A tyrosine on a surface loop marked the centre of this site, with side chains from the nanobody's framework and all three CDRs gathered around it. The target was a CENP-V/GFA domain-containing protein from Alphaproteobacteria. Every structure and binding outcome described here came from computation, and none was measured.

The target sequence was: MSEDKKIKAGSCLCGAVKFEVAGPLREIIMCHCTMCQKSSGHHFAATAANTTDLHVSDSGSLKWFKSSEYAERGFCSSCGSSLFWRMHGRDTTSILMGSFDEDIKLPVSSHVFMGERKSYYTPDASIIGHDTYPKGS

The starting nanobody was: QVQLQESGGGLVEAGGSLRLSCLGSGLKYPLFIRGWFRQAPGKEREFVASIFMFYHETNYADSVKGRFTISRDNAKNTVYLQMSSLKPEDTAVYYCAGEDGHGRTVWGQGTQVTVSS

The two are predicted to dock like this:
């Protein structure tokens, strides 16, 4: 069995929202934009899974905030944990790395919107960072 | 001020093609994502297609998959929508939109696409 076939579980802080992923995960992207800062309290580290591989169980605690015309942010209404991000038309759902129950061994592929980074922290210099986004590829 | 400007709309017969362009100018903040929405008379505005500005991902509404292609040219600050196999139900005003890292949406003025049967 490949590593991508193992079930990876996660939850919000209070446990009212639980999820399992039974498929491959995208490499981690660190986003330093202002919306990601405000929604997470720092900067945003996320992987993504095919939405059909993501199985969520809750008792009505999972809510979606329309954060933009393109996207919604999933959170637990009981405890406030930020868990997910999704876009119109996308067949994947982004999952905040902190919501997984176990340590998920995935590489960080890049940092984006580094020009909006606050000065209180220094990202790992060995990972490619973009002031906004990758160009020309 | 004009921050996003659409062009390329017009009248076309069913089965035909059009290419819409969305030029950005005067943008003070980088955009995460740009894309297209459309609104037909008497209907709500609906999502058509989007493209990320920081990696190569495109997304489409189910109604246009396989017929429309979104692309970008960052050097020209332009996003395109190639529309093919057009149907009368594609008739709408098409709006270009982009979003920055502060949650602000920038909209174009819209361009009319009319598909005759």
């Amino acid at each position: 069995m490949s590593e991508d076939k193992k079930i990876k579980a996660g939850s919000c802080l209070c446990g009212a929202v639980k999820f399992e992923v039974a498929g491959p995960l995208r490499e981690i992207i660190m986003c330093h934009c202002t919306m990601c800062q405000k929604s997470s309290g720092h900067h945003f580290a996320a992987t993504a899974a095919n939405t059909t591989d993501l199985h969520v169980s809750d008792s009505g605690s999972l809510k979606w905030f329309k954060s933009s015309e393109y996207a919604e942010r999933g959170f637990c209404s009981s405890c406030g944990s930020s868990l997910f991000w999704r876009m119109h038309g996308r067949d994947t759902t982004s999952i905040l790395m902190g919501s997984f129950d176990e340590d998920i061994k995935l590489p960080v592929s890049s940092h984006v919107f580094m020009g909006e980074r606050k000065s209180y922290y220094t990202p790992d210099a060995s990972i490619i960072g973009h002031d906004t986004y990758p160009k020309g590829s | 001020q004009v921050q996003l400007q659409e062009s390329g709309g017009g009248l076309v017969e069913a089965g035909g093609s059009l290419r819409l362009s969305c030029l950005g100018s005067g943008l003070k903040y980088p955009l995460f994502i740009r894309g297209w929405f459309r609104q037909a008379p008497g209907k709500e505005r609906e999502f058509v297609a989007s493209i990320f500005m920081f990696y190569h991902e495109t997304n489409y509404a189910d109604s246009v998959k396989g017929r429309f292609t979104i692309s970008r040219d960052n050097a020209k600050n332009t996003v395109y929508l190639q529309m093919s196999s057009l149907k009368p139900e594609d008739t709408a005003v098409y709006y270009c939109a982009g979003e920055d890292g502060h949650g602000r949406t920038v909209w174009g003025q819209g361009t009319q696409v009319t598909v005759s049967s």

Numbering ran sequentially along each chain, with no antibody scheme. The tyrosine was target Y70. Every swap was made in the nanobody, on the best design so far, called the baseline.

The first variant combined F32→I, H56→P and G101→E. F32, in CDR1, had rested on target M35 and F113, and H56, in CDR2, on target S137. G101, in CDR3, had made backbone hydrogen bonds with target T34 and M35. Predicted binding was sharply reduced. No reliable pose emerged, so the cause stayed unclear.

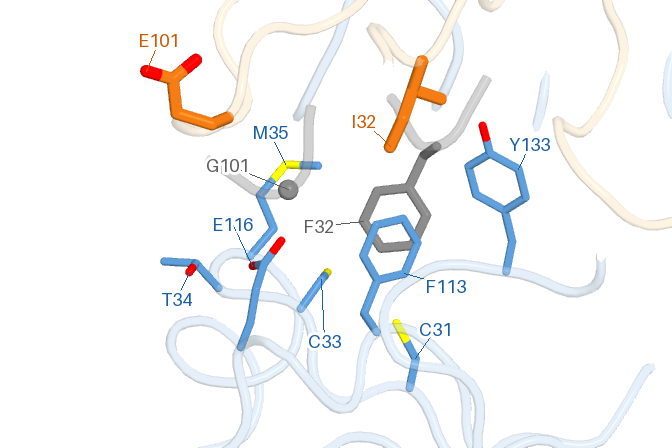
F32→I and G101→E laid onto the earlier pose near target T34, M35 and F113, with old side chains gray, new ones orange and target residues blue. Each close-up shows one of several predicted models, with close polar atoms joined by dashes; the description keeps to bonds found in a majority of the models.

Next came G35→E, S50→G and F52→L. The backbone of CDR1's G35 had hydrogen-bonded to target Y70, while in CDR2, S50 had touched that tyrosine and F52 had met target W85, M87 and R90. The variant underperformed in silico and could not be placed with confidence. A glutamate may have crowded the tyrosine while the smaller residues removed packing.

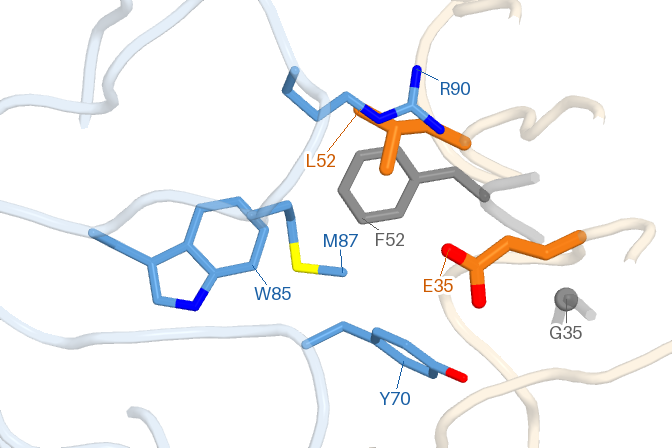
F52→L and G35→E with target Y70, W85, M87 and R90.

Another variant carried M53→W, G101→I and H102→D. CDR2's M53 had lain against target Y133, and both CDR3 residues had hydrogen-bonded to target T34. It underperformed badly in silico, again without a trustworthy pose. Disturbing both links to T34 was one possible cause.

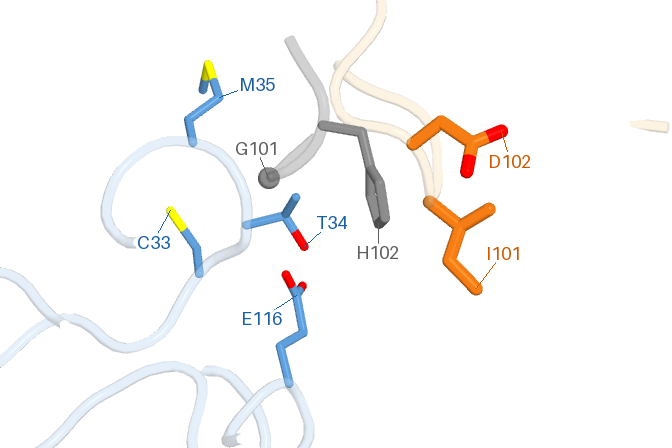
G101→I and H102→D laid onto the earlier pose beside target T34, M35 and E116.

R34→M, S50→Y and F54→W followed. CDR1's R34 had grazed target Y70, S50 had sat against it, and CDR2's F54 had covered target V112, F113 and Y133. Predicted binding was reduced. Y50 reached target M87, but W54 kept only Y133, and framework F47 lost Y70. The larger rings may have displaced their neighbours.

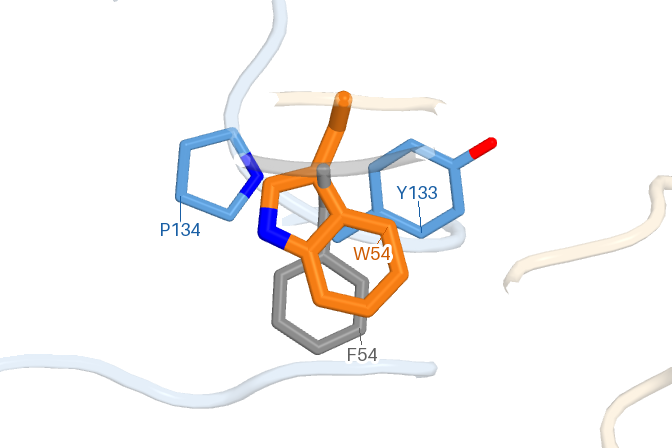
F54→W near target Y133 and P134, with the old binder laid onto the new pose.

Then I33→L was paired with G101→D. CDR1's I33 had contacted target Y70 and M87, and G101 had supplied the backbone bonds. This variant outperformed in silico and became the baseline. L33 kept both partners, D101 settled against target F113 and E116, and framework K65 gained a salt bridge to target D91. The new packing and bridge may have outweighed having two acids close together, though neither swap was tested alone.

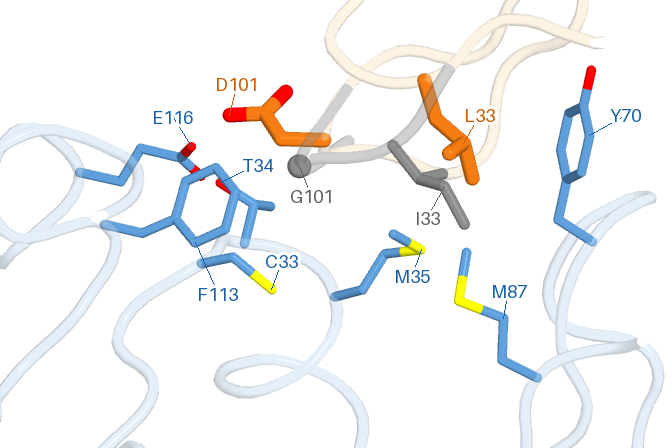
G101→D and I33→L with target M35, Y70, M87, F113 and E116.

Y55→D and D101→Q came next. CDR2's Y55 now leaned on target Y133, and D101 on target F113 and E116. Predicted binding was greatly reduced. Q101 kept its partners without the like-charge pairing, but D55 only brushed target G136. Losing ring-to-ring packing was the likelier cost.

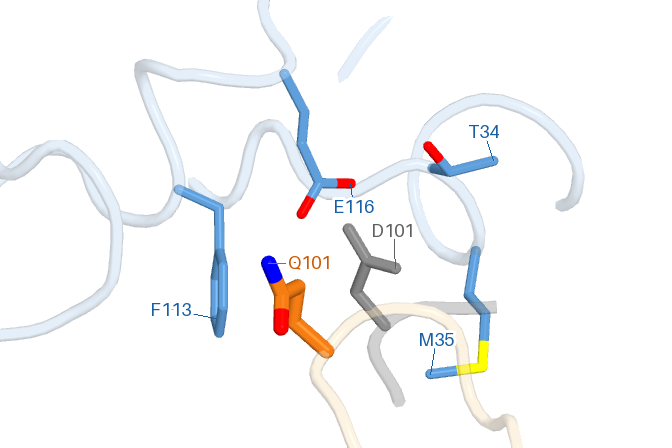
D101→Q near target F113 and E116.

The following variant joined H56→D with D101→Y, H102→Y and G103→Y in CDR3. H56 had hydrogen-bonded to the backbone of target S137, D101 had met target F113 and E116, H102 had touched target T34, and G103 had skimmed target M35, S67 and S68. Predicted binding was essentially unchanged, so the baseline stayed. Y101 lay on target F113 and T132, and Y103 on target C33 and M35, while positions 56 and 102 lost steady contact. Gains and losses perhaps cancelled.

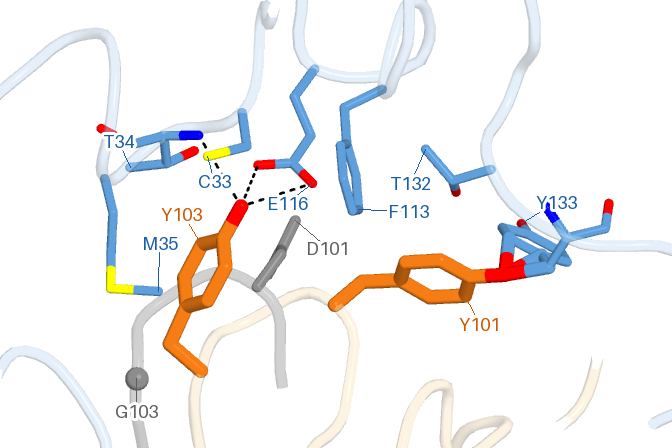
D101→Y and G103→Y with target C33, M35, F113 and T132.

G35→L, E57→P and H102→Q altered the backbone partner of target Y70, the CDR2 salt bridge to target R90, and the contact with target T34. In silico, the variant underperformed by a wide margin and found no dependable pose. Bulk at 35 and the missing acid were both plausible culprits.

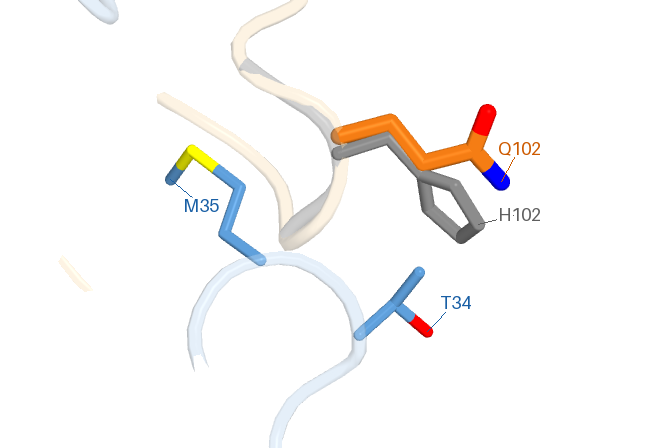
H102→Q beside target T34 and M35.

F54→Y and G103→Q replaced two lightly engaged residues, the first near target T132, P134 and S137, the second near target M35, S67 and S68. Predicted binding stayed about level. Y54 made a backbone hydrogen bond with target G136, and Q103 rested on target M35 and S68, apparently too little to matter.

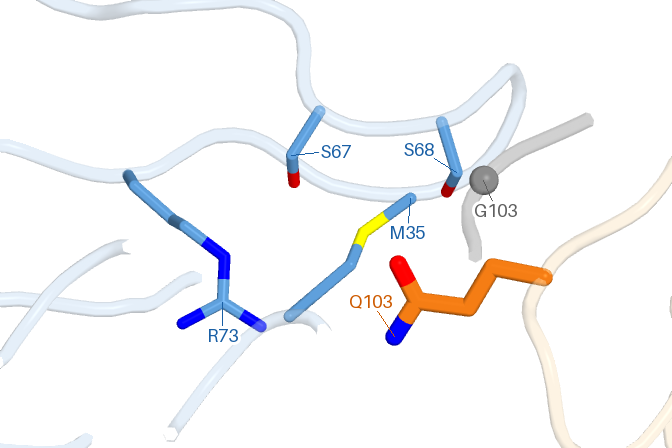
G103→Q near target M35, S67 and S68.

Y55→H, E57→A, G103→R and T105→S were tried together. Y55 had contacted target Y133, E57 had paired with target R90, G103 had hovered near target M35, and CDR3's T105 had touched target E69. The variant underperformed in silico. H55 kept Y133 and R103 reached target C33, M35 and F113, but A57 lost its partner and S105 nearly did. The broken salt bridge probably contributed.

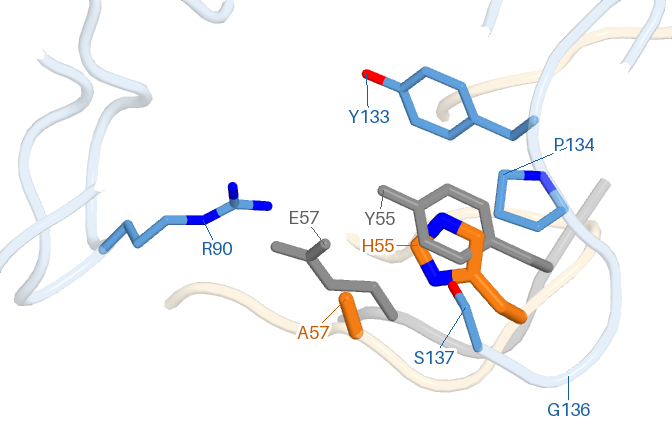
Y55→H and E57→A with target R90, Y133, G136 and S137.

E57→F came with D100→L, replacing the partner of target R90 and a CDR3 residue that had just reached target M35. Predicted binding was heavily reduced, and the pose was uncertain. A phenyl ring could not reproduce the charge pairing, which may explain part of the loss.

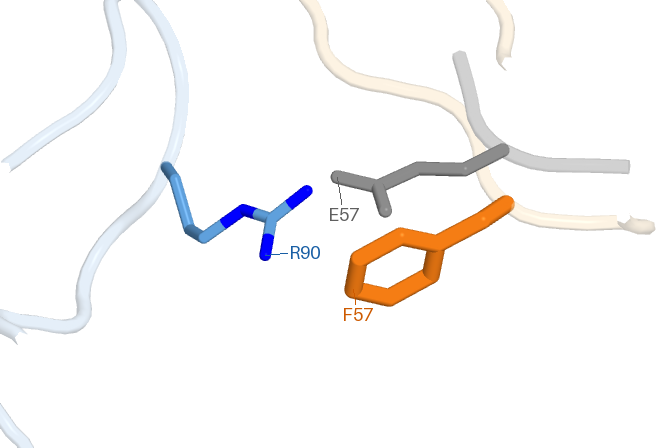
E57→F beside target R90.

Next were F54→N, H56→P, D101→E and H102→Y. F54 had grazed the target's C-terminal tail, H56 had bonded to target S137, D101 had met target F113 and E116, and H102 target T34. There was little change in predicted binding. N54 stayed peripheral, P56 lost contact, E101 behaved like the aspartate, and Y102 touched both T34 and E116. These positions seemed tolerant, at least on this baseline.

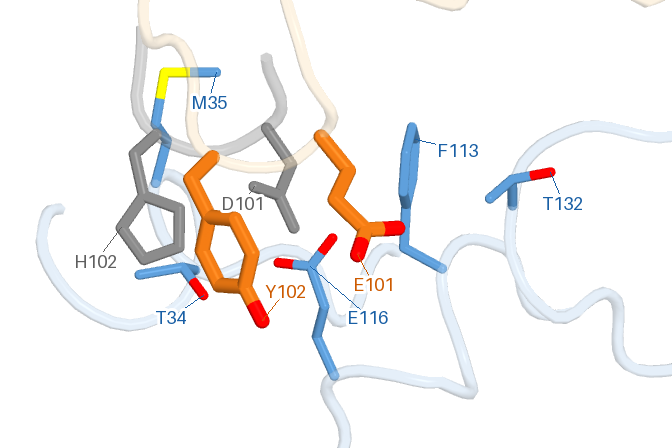
D101→E and H102→Y with target T34, F113 and E116.

Another variant brought together F32→I, F54→D, H102→R and G103→F. F32 had lain on target F113 and T132, and H102 on target T34, while F54 and G103 had made only glancing contacts. Predicted binding was improved, making this the new baseline. I32 contacted target F113 and Y133, with a backbone hydrogen bond to the latter. D54 formed a salt bridge with target K135 and a backbone bond with target G136. F103 covered target C33, M35 and F113, and R102 lightly touched target E116, which D101 had left. Matched charges and a covered hydrophobic patch plausibly shared the credit.

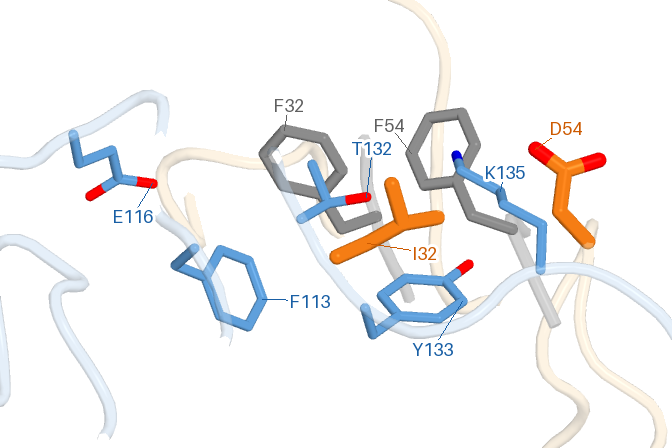
F54→D and F32→I with target F113, Y133 and K135.

S50→L, G98→K, D101→T and T105→S followed. S50 had touched target Y70, CDR3's G98 had grazed it, D101 now rested on target T132, and T105 on target E69. This combination underperformed in silico. L50 added target M87, and positions 98 and 101 kept their contacts, but S105 slipped from E69 and K65 lost its bridge to target D91. Those losses may have outweighed the extra packing.

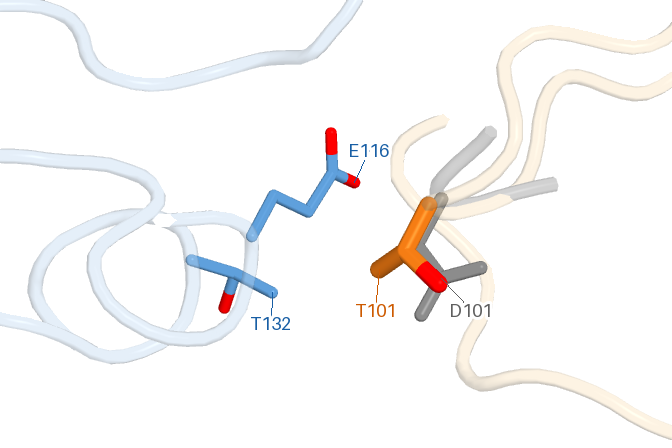
D101→T near target E116 and T132.

G35→I and H56→N changed the backbone partner of target Y70 and a histidine now only brushing target G136 and S137. Predicted binding fell steeply, with no credible pose. Since position 56 had tolerated other residues, suspicion fell on the branched side chain at 35.

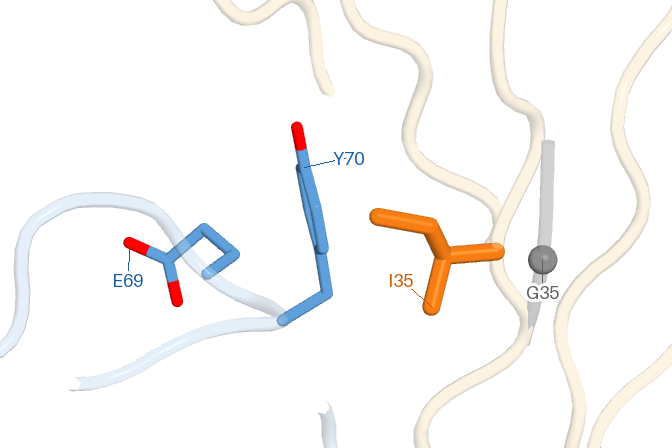
G35→I beside target E69 and Y70.

Then came G35→D, D54→E and F103→W, at the residues holding target Y70, target K135, and the target's C33, M35 and F113 patch. Predicted binding was markedly reduced. D35 lost the hydrogen bond, F47 and S50 came off Y70, and L33 left target M87. E54 no longer formed a salt bridge, and W103 traded C33 for Y70. A side chain at 35 may have pushed the tyrosine from its seat, though the tryptophan could also have interfered.

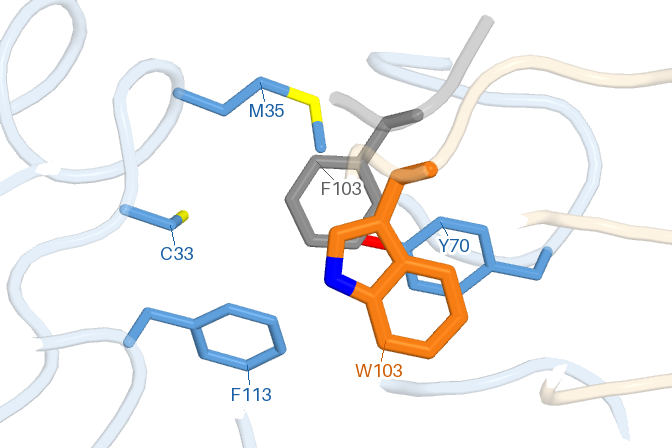
F103→W with target C33, M35, Y70 and F113.

Y29→K, R34→M and M53→L involved residues at the margins. CDR1's Y29 had no steady partner, R34 had grazed target Y70, and M53 had grazed target Y133. The variant outperformed the baseline in silico and replaced it. K29 and L53 made no lasting contact, and M34 still only brushed Y70, so the contacts did not explain the gain.

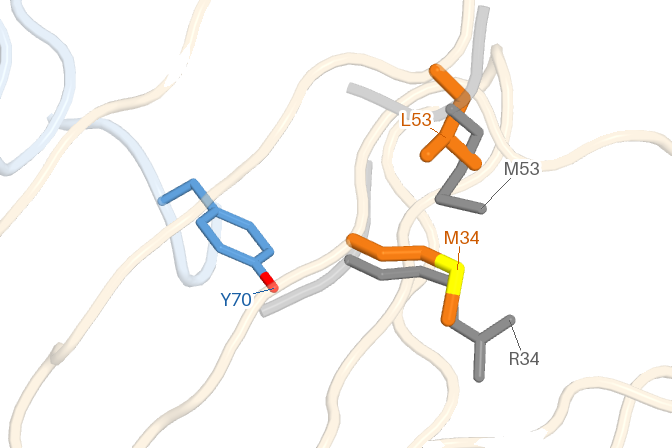
R34→M and M53→L with target Y70.

That design was the overall best. It far outperformed the start in silico, although its modelled interface was only moderately confident.

Its sequence was: QVQLQESGGGLVEAGGSLRLSCLGSGLKKPLILMGWFRQAPGKEREFVASIFLDYHETNYADSVKGRFTISRDNAKNTVYLQMSSLKPEDTAVYYCAGEDDRFRTVWGQGTQVTVSS

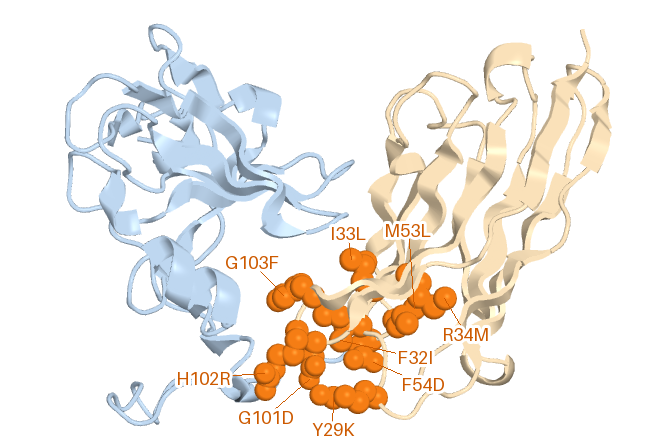
The final complex, with the target pale blue, the nanobody pale orange and side chains differing from the start as orange spheres.

What the predictions favored, above all, was room for target Y70. Nanobody G35 and A97 offered it backbone hydrogen bonds, while L33, F37, F47, S50 and E99 enclosed it. Around that core, they favored hydrophobic side chains: phenylalanine at 103 on target C33, M35 and F113, isoleucine at 32 on F113, and aromatics at 52 and 55 against target Y133. At the rim they favored complementary charges, with D54 meeting target K135, E57 target R90, K65 target D91 and, in the final model, R102 target E116.

Positions 56, 101 and 102 accepted some variety. The changes to avoid were adding a side chain at 35, removing the acid at 57, and replacing S50, Y55 or T105. Every variant containing one of those underperformed in silico, though always in company with other swaps.